# Side-chain swaps in an antibody Fv against an actinomycete RHIM domain-containing protein

The target was a RHIM domain-containing protein from Actinomycetes, or possibly one domain of it.

Target sequence: MGLSDSLSLAALGAVALSEGITFLYDEARELLKRWRERRDREVVEVPGSAAGVLDAPLSAAEVADSVVARNAESLTSLRRALIEYAEEGRVPDPGDRGLLDTVDALRRVLEVAYGQRITFRGEQREPTGSGIDVAVEADVVEGYLAGLRARGGLHPGTEVRAEMRIGRVSAGGEAVGVDLDGRSG

Its site combined helical surface with an adjoining loop, and the binder was an antibody Fv.

Starting design: VH: QVQLVQSGAEVKKPGASVKVSCKASGYTFLNHSINWVRQAPRQGLEWMGMIKPINGLTRYAQKFKDRVTMTRDTSTSTVYMELSSLRSEDTAVYYCARIKRRPSEDDNDYWGQGTLVTVSS VL: DIVMTQTPLSLSVTPGQPASISCRSSESLDEDDEDTYLYWYLHKPGQPPQLLIYLVSNRFSGVPDRFSGSGSGTDFTLKISRVEAEDVGVYYCMQLHEYPITFGGGTKVEIK

Predicted structure:
Amino acid sequence: MGLSDSLSLAALGAVALSEGITFLYDEARELLKRWRERRDREVVEVPGSAAGVLDAPLSAAEVADSVVARNAESLTSLRRALIEYAEEGRVPDPGDRGLLDTVDALRRVLEVAYGQRITFRGEQREPTGSGIDVAVEADVVEGYLAGLRARGGLHPGTEVRAEMRIGRVSAGGEAVGVDLDGRSG
Amino acid sequence: QVQLVQSGAEVKKPGASVKVSCKASGYTFLNHSINWVRQAPRQGLEWMGMIKPINGLTRYAQKFKDRVTMTRDTSTSTVYMELSSLRSEDTAVYYCARIKRRPSEDDNDYWGQGTLVTVSS
Amino acid sequence: DIVMTQTPLSLSVTPGQPASISCRSSESLDEDDEDTYLYWYLHKPGQPPQLLIYLVSNRFSGVPDRFSGSGSGTDFTLKISRVEAEDVGVYYCMQLHEYPITFGGGTKVEIK
């Protein structure tokens, strides 16, 4: 049951996965380009997309400059890890777990930046354009537990729904619905 | 062995279109992008765009975006480059190329023989 | 777009003497823990461009060892230790670091 978004990518065939990789690669490039050209603006405007690889249209977004700045290195690094698929035409293997993890990692950074899901046609996942949802269930929390942990922060206006069902939090334990910057609140 | 074989030379008038073909053999056609690069007389090499055979996705250099169309036919392992609204400045040798970031014995860089397109009144 | 600037525009070389060609990119081509996607091609009249050097310093299959490449960041060099008659042509650097693919303006090498 699926919180493993890299596994939902495995359901795509090689053609669909190739299109998805190319979409994410291009979105990251465009976001970085617009960020570099932003002048004095505190937000980066990103147009929506009705690309056929998506299960539903991607809405236009205003991305906080600070969110892009914090994630610029990750966007660059993850995008470059996919360059042979996006630019040289290498056909992705849906069974390659390392590749799927990389694709999902790039997607997750973009979803945080845009404040909406990015889902490809053929995946079993919340549709494109929906907000981020998190559900966690635990009997006892003795250490640290977070529903969502976002090291780069969240786009203003991102809708996050975190649902936690905790039986007990022991002394010294912490349970946090949303953790920004990797610290408990 | 890998080969990229291009169609023959063309002579065109300004305003016409040209369609150059590039037939691939000796490798899995769907696994490699094909790039188009041209060289006008006494000028440098200029990248025009690329096509991914698996799905026909293209990228074009901004200079050519409104005049170039790249297509492929997976049944014949052939890519095509069509350039419209030709000008005398489009006189050039046009190459198709499989370009690799990390070439190796089994995954090499390969170029077609080139196609001269001459645009004259 | 990454602009690739080559110098000199031409070289006239006595046979057996060395030649050196410089290529400068408008942005660093280096990435942490990644290859540097800088390439050298030789283009002879009537032939397609032929790859000489890939990833800054690696000779392509069949390329004589008198050719060597070096450099990092924004500055790259192709050296020919002893120029021979068959080395005549136009040399180009090319980057595959980021789209669009771009070439240097070329360096014509001739024998005096």

The site included a helical stretch from V15 to R29, another from R80 to E88, and the loop from G89 to P92. Residues are numbered sequentially along each chain, not by an antibody scheme. All structures and binding effects described here were predicted by computation, and none was measured. Each variant was compared with its parent, the best design at that point.

## The light-chain edge and heavy-chain CDR-H1

The first swap was light-chain D32→E, at a CDR-L1 aspartate that lay near the like-charged target E73. Predicted binding stayed about where it was, and the parent was kept. The glutamate made no lasting contact with the target, so the length of this acidic side chain appeared to matter little.

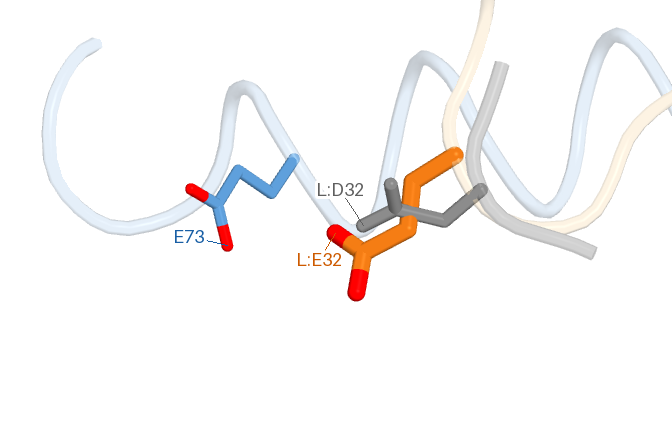
Light-chain D32→E is shown beside target E73, with the old side chain in gray, the new one in orange and the target in blue. Throughout, dashed lines are the polar contacts of just the one model drawn; a bond that most other predictions lack is treated as absent in the text.

Heavy-chain N31→I was paired with light-chain E98→Y. The asparagine had grazed target E88 through V91, and the glutamate had grazed target R29 and R36. Following these swaps, the Fv was predicted to bind far less tightly, and both were dropped. The isoleucine rested against target G89, while the tyrosine found no steady partner. The pose shifted, breaking hydrogen bonds from heavy-chain S33 to the target G89 backbone and from heavy-chain K52 to target T22 and the Y85 backbone. That disruption probably explained the loss, but could not be assigned to either swap alone.

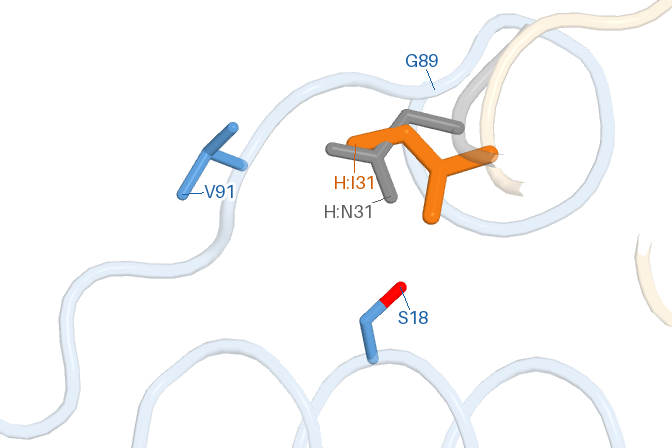
Heavy-chain N31→I is shown with target S18, G89 and V91, the old binder laid onto the new pose.

## CDR-H3 and CDR-H2

Heavy-chain K100→R replaced a CDR-H3 lysine that formed a salt bridge with target E88. The variant's modelled affinity seemed the same as that of the parent, which was retained. Arginine kept the bridge, and heavy-chain S33 gained a hydrogen bond to the target E88 backbone. The new side chain also lay near the positive target R90, which may have offset any benefit.

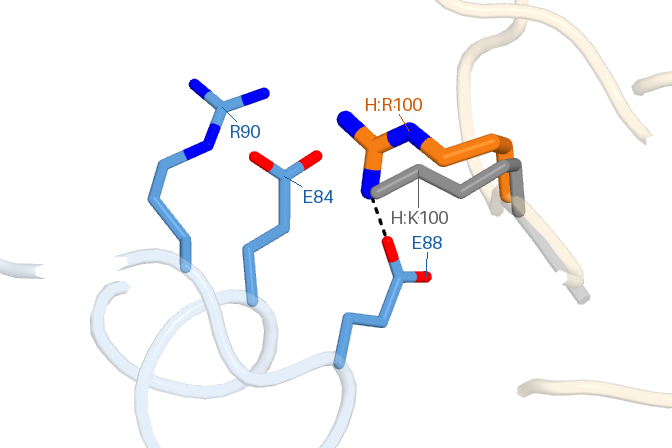
Heavy-chain K100→R is shown with target E84, E88 and R90.

Heavy-chain I54→L altered a CDR-H2 residue nestled against target V15 and V91. Predicted affinity improved after the swap, and this variant became the parent. Leucine touched the same valines, while heavy-chain K52 gained a hydrogen bond to target S18 and light-chain E98 a salt bridge to target R79. The different branching may have let neighbouring residues settle more favorably in this particular parent.

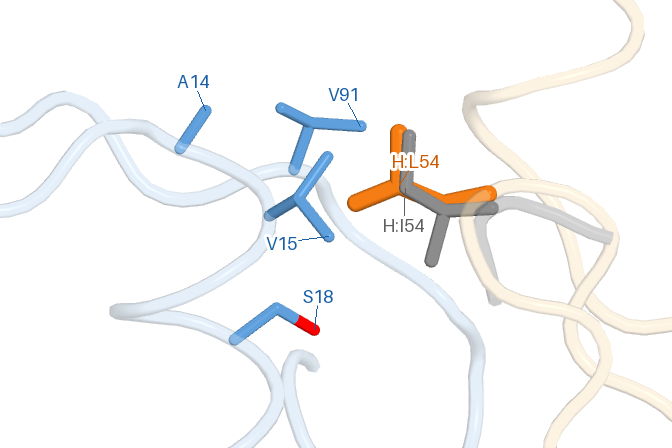
Heavy-chain I54→L is shown with target A14, V15, S18 and V91.

Heavy-chain K100→R was then made in the new parent, where the lysine still paired with target E88. With arginine in place, the complex was computed to be about as stable as before, and lysine stayed. Arginine bridged to both target E84 and E88, and heavy-chain N31 gained packing and a hydrogen bond at target V91. The added contacts brought no evident advantage, suggesting that either positive side chain served.

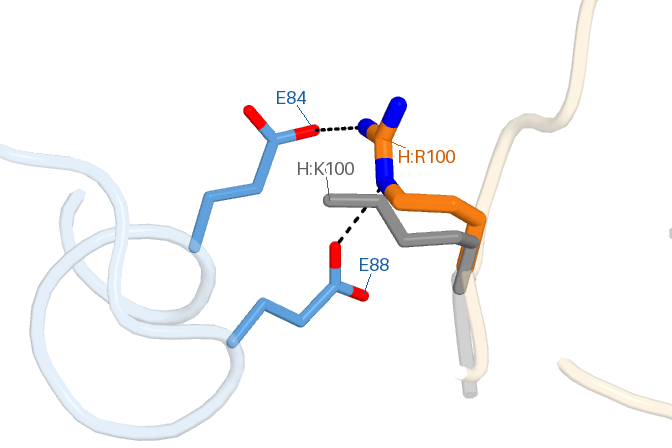
Heavy-chain K100→R is shown with target E84 and E88.

Heavy-chain L57→H changed a CDR-H2 leucine that only brushed target T22. Predicted binding went up, and the swap was carried forward. Histidine sat more closely against T22, and its flat, polar ring plausibly suited the threonine better than an aliphatic side chain did. Heavy-chain R59 also gained packing and a salt bridge with target E87, while heavy-chain R101 lost its bridge to that residue.

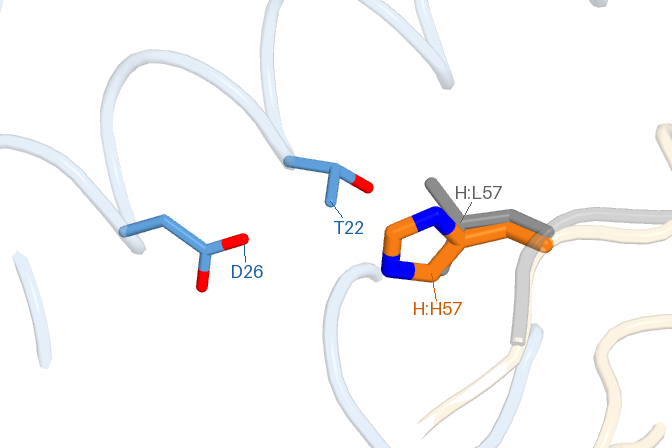
Heavy-chain L57→H is shown with target T22 and D26.

The next variant combined heavy-chain N55→D with light-chain E34→D. The asparagine had made glancing contact with target V15 and E19, as had the glutamate with target R80. Following these swaps, the Fv was expected to bind more tightly, and both entered the parent. Heavy-chain D55 formed a hydrogen bond with target S18 and lay against E19, whereas light-chain D34 had no steady contact.

Elsewhere, heavy-chain N31 engaged target V91, but salt bridges from heavy-chain R59 to target E87 and from heavy-chain R102 to target E84 were lost. A carboxylate is a good acceptor for a serine hydroxyl, which offered one explanation for the gain, although neither swap was tested alone.

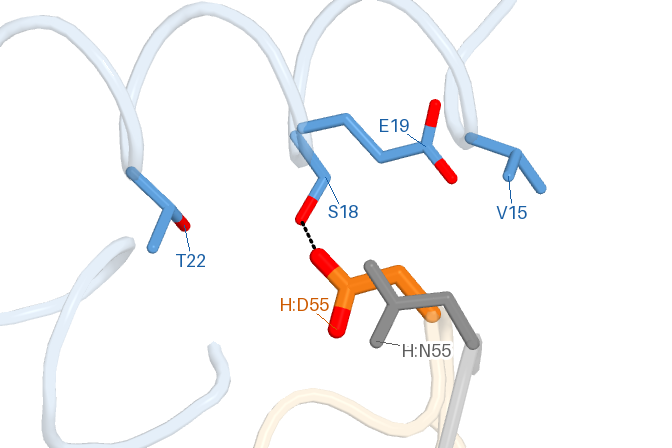
Heavy-chain N55→D is shown with target V15, S18, E19 and T22.

## Heavy-chain contacts around the target loop

Heavy-chain H32→Y and S33→A were made together in CDR-H1. The histidine had skimmed target E88 and G89, while the serine lay against E88 and hydrogen-bonded to the backbone from E87 to G89. Modelled affinity appeared to match that of the parent, and neither swap was kept. Tyrosine remained peripheral, and alanine preserved the packing and the backbone-to-backbone bond with E88. The serine hydroxyl's bonds disappeared, as did the hold of heavy-chain N31 on target V91, so these seemed dispensable in this combination.

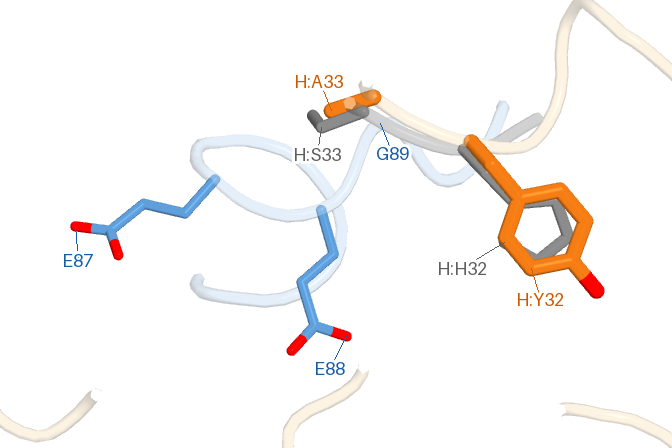
Heavy-chain H32→Y and S33→A are shown with target E87, E88 and G89.

Heavy-chain N31→M was combined with heavy-chain R101→K. The asparagine had touched target V91 and bonded to its backbone. The arginine had lain against target I83 and E88, with salt bridges to E87 and E88. Predicted affinity was sharply reduced, and the parent stood. Methionine kept only the packing on V91. Lysine kept the I83 contact and a backbone hydrogen bond to E88 but formed neither bridge, and light-chain E31 lost its packing against target R80. Arginine's broad guanidinium group may have spanned the acidic pair better, though the two swaps' effects were not separated.

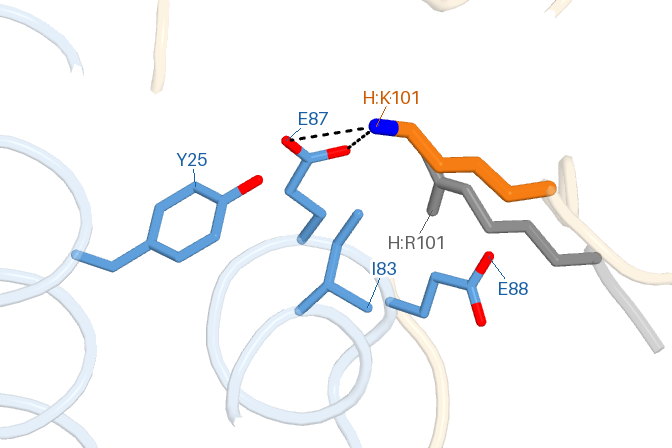
Heavy-chain R101→K is shown with target Y25, I83, E87 and E88.

Heavy-chain L54→S exchanged the leucine that rested on target V15 and V91. With serine there, the complex was predicted to be far less stable, and leucine was retained. Serine made only faint contact with target V15, S18 and V91. A small polar side chain probably left the valines poorly covered, giving up the benefit of burying hydrophobic surface.

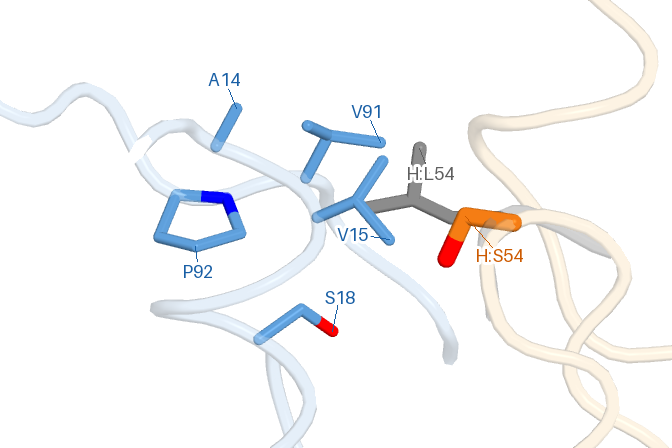
Heavy-chain L54→S is shown with target A14, V15, S18, V91 and P92.

Heavy-chain I99→L affected a CDR-H3 residue that scarcely reached target E88. Computed binding stayed put, and so did the parent. Leucine was just as remote, which probably explained the tolerance. A salt bridge appeared between light-chain E98 and target R79 without evident benefit.

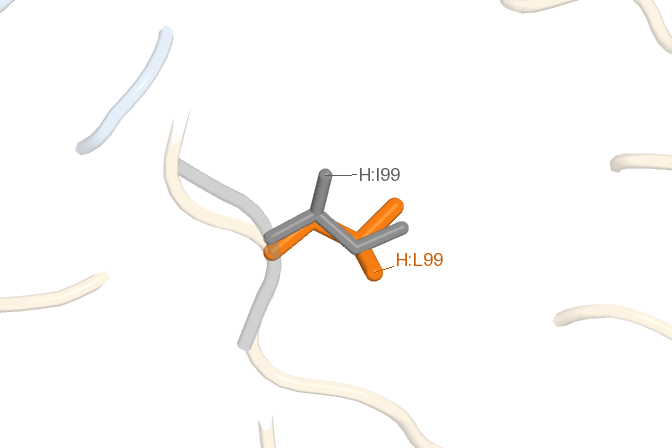
Heavy-chain I99→L is shown, with no target residue near enough to be drawn.

## Contacts along the target helices

Heavy-chain D55→H was paired with light-chain E31→W. The aspartate had bonded to target S18 and touched E19, while the glutamate had lain against target R80 in a salt bridge. Following these swaps, the Fv was predicted to bind less tightly, and both were discarded. Histidine kept the S18 bond, and tryptophan lay against target L32, K33 and R36 instead of R80.

Nearby, heavy-chain H57 engaged target E19, heavy-chain K52 traded target S18 for the A86 backbone, and heavy-chain S33 and M50 lost contacts with target E87. Either the missing R80 bridge or this rearrangement could have outweighed the new packing.

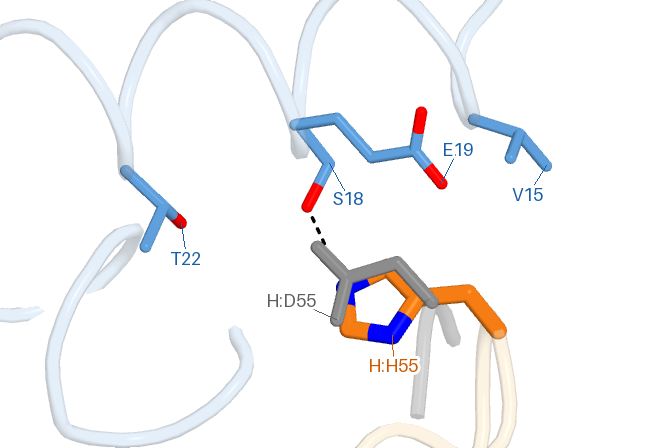
Heavy-chain D55→H is shown with target V15, S18, E19 and T22.

Heavy-chain L54→I put the starting residue back in place of the leucine on target V15 and V91. The variant's computed affinity seemed level with the parent's, and leucine remained. Isoleucine covered both valines and also touched target S18. Leucine's earlier advantage therefore appeared to depend on the surrounding residues, with hydrophobic bulk the more consistent requirement.

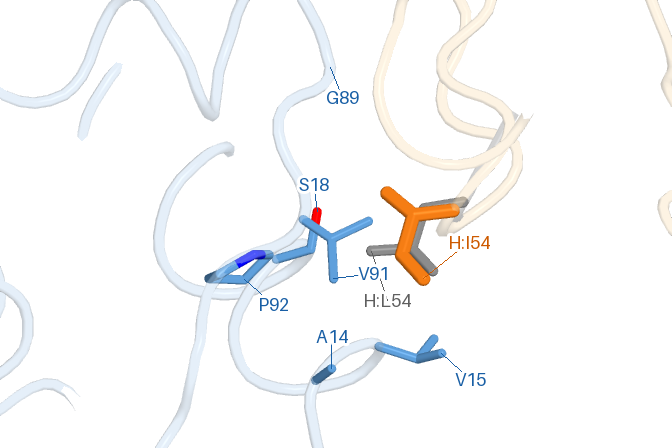
Heavy-chain L54→I is shown with target A14, V15, S18, G89, V91 and P92.

Heavy-chain R101→E reversed the charge of the residue that bridged target E87 and E88 and leaned on I83. Modelled affinity was reduced, and arginine was kept. Glutamate preserved the packing and the backbone hydrogen bond and paired with target R80, while heavy-chain R59 picked up E87. However, it also placed a negative charge beside target E88. That repulsion and the loss of arginine's bridges likely cost more than the new pairings returned.

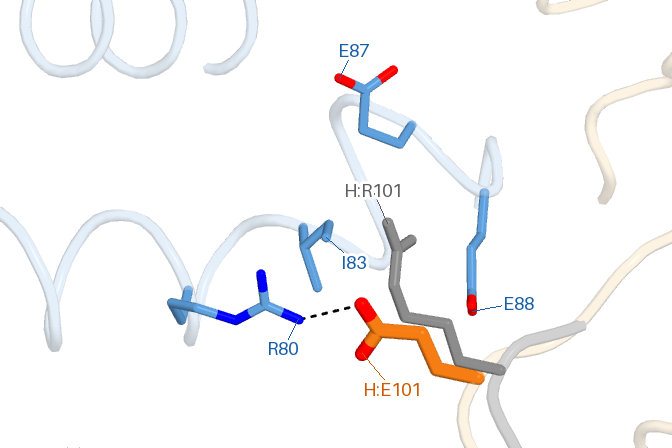
Heavy-chain R101→E is shown with target R80, I83, E87 and E88.

Heavy-chain D55→L was made alongside heavy-chain I99→L. The aspartate had contacted target S18 and E19, and the isoleucine had only grazed target E88. With both swaps, the complex was expected to be far less stable, and the parent was retained. Heavy-chain L55 lay against target V15 and E19 but could not hydrogen-bond to S18, while heavy-chain L99 remained marginal.

Heavy-chain K52 lost its bonds to target S18 and Y85, and heavy-chain H57 came away from target T22. New contacts from heavy-chain K52 to target A86 and from light-chain D34 to target R80 apparently did not compensate. Because I99→L alone had been neutral, the loss of a polar group at position 55 was the likelier cause.

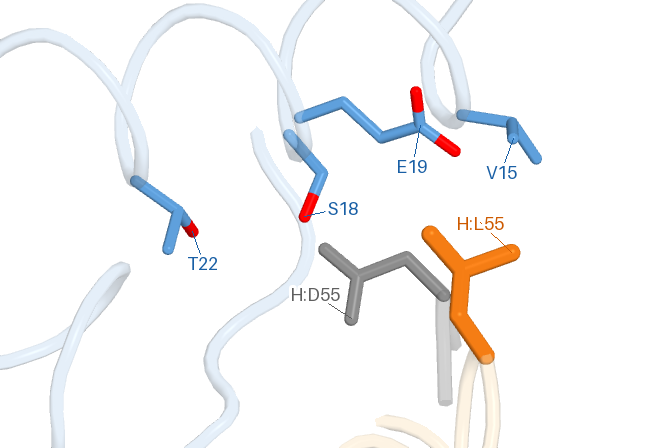
Heavy-chain D55→L is shown with target V15, S18, E19 and T22.

## The CDR-H1 rim

Heavy-chain H32→L replaced the histidine at the fringe of target E88 and G89. Predicted binding held steady, and the swap was not adopted. Leucine touched those residues just as lightly. Heavy-chain N31 released target V91 and heavy-chain K100 lost its bridge to target E88, while light-chain E98 gained bridges to target R29 and R79. These changes may have balanced, or each may have mattered little.

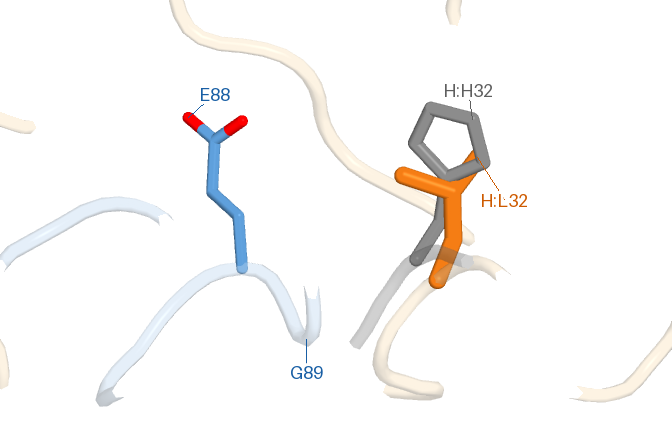
Heavy-chain H32→L is shown with target E88 and G89.

Heavy-chain L30→F changed a leucine in slight contact with target G89 and V91. Following the swap, the Fv was predicted to bind about as tightly as the parent, which was kept. The larger ring made no closer contact, suggesting that this position lay outside the main interface. Heavy-chain N31 again released target V91, and light-chain E98 bridged to target R29 and R79 while approaching the like-charged E87.

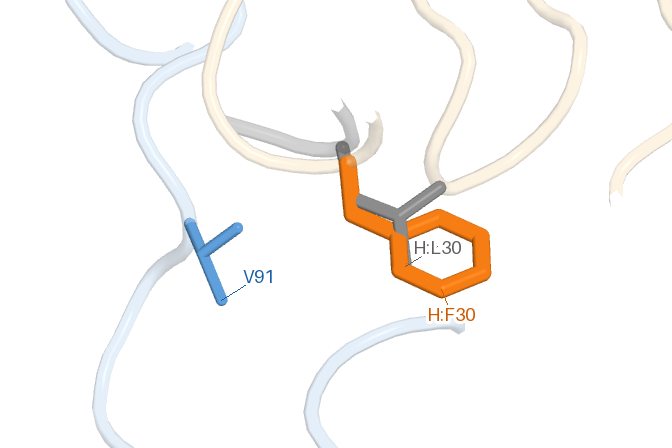
Heavy-chain L30→F is shown with target V91.

## The whole interface

The best design carried heavy-chain I54→L, N55→D and L57→H together with light-chain E34→D. Its predicted binding ranked far above that of the starting design, and its interface was modelled with confidence.

Final design: VH: QVQLVQSGAEVKKPGASVKVSCKASGYTFLNHSINWVRQAPRQGLEWMGMIKPLDGHTRYAQKFKDRVTMTRDTSTSTVYMELSSLRSEDTAVYYCARIKRRPSEDDNDYWGQGTLVTVSS VL: DIVMTQTPLSLSVTPGQPASISCRSSESLDEDDDDTYLYWYLHKPGQPPQLLIYLVSNRFSGVPDRFSGSGSGTDFTLKISRVEAEDVGVYYCMQLHEYPITFGGGTKVEIK

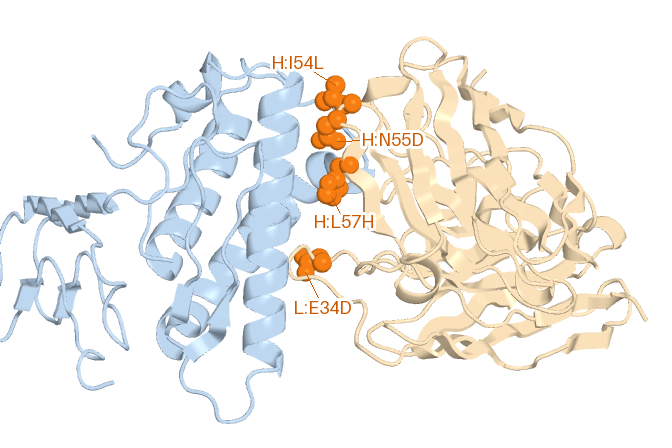
The whole final complex is shown with the target in pale blue, the binder in pale orange and the side chains that differ from the start as orange spheres.

The predictions favored an interface carried mainly by the heavy chain. In CDR-H2, they favored leucine or isoleucine at position 54 over target V15 and V91, and histidine over leucine at 57, against target T22. Heavy-chain position 55 appeared to need a polar group such as aspartate, which shared target S18 with heavy-chain K52. In CDR-H3, they favored arginine at 101 facing target E87 and E88, and accepted lysine or arginine at 100. Heavy-chain N31 against target V91 and light-chain E31 against target R80 supported this core, although each was changed only alongside another swap.

The swaps tried at heavy-chain 30, 32, 33 and 99 and at light-chain 32 made little predicted difference. The predictions argued against a small polar residue at heavy-chain 54, a negative charge at heavy-chain 101 and, most likely, a purely hydrophobic residue at heavy-chain 55. They also disfavored every paired swap that replaced heavy-chain N31 or light-chain E31 with a hydrophobic side chain, including the pair that put lysine at heavy-chain 101.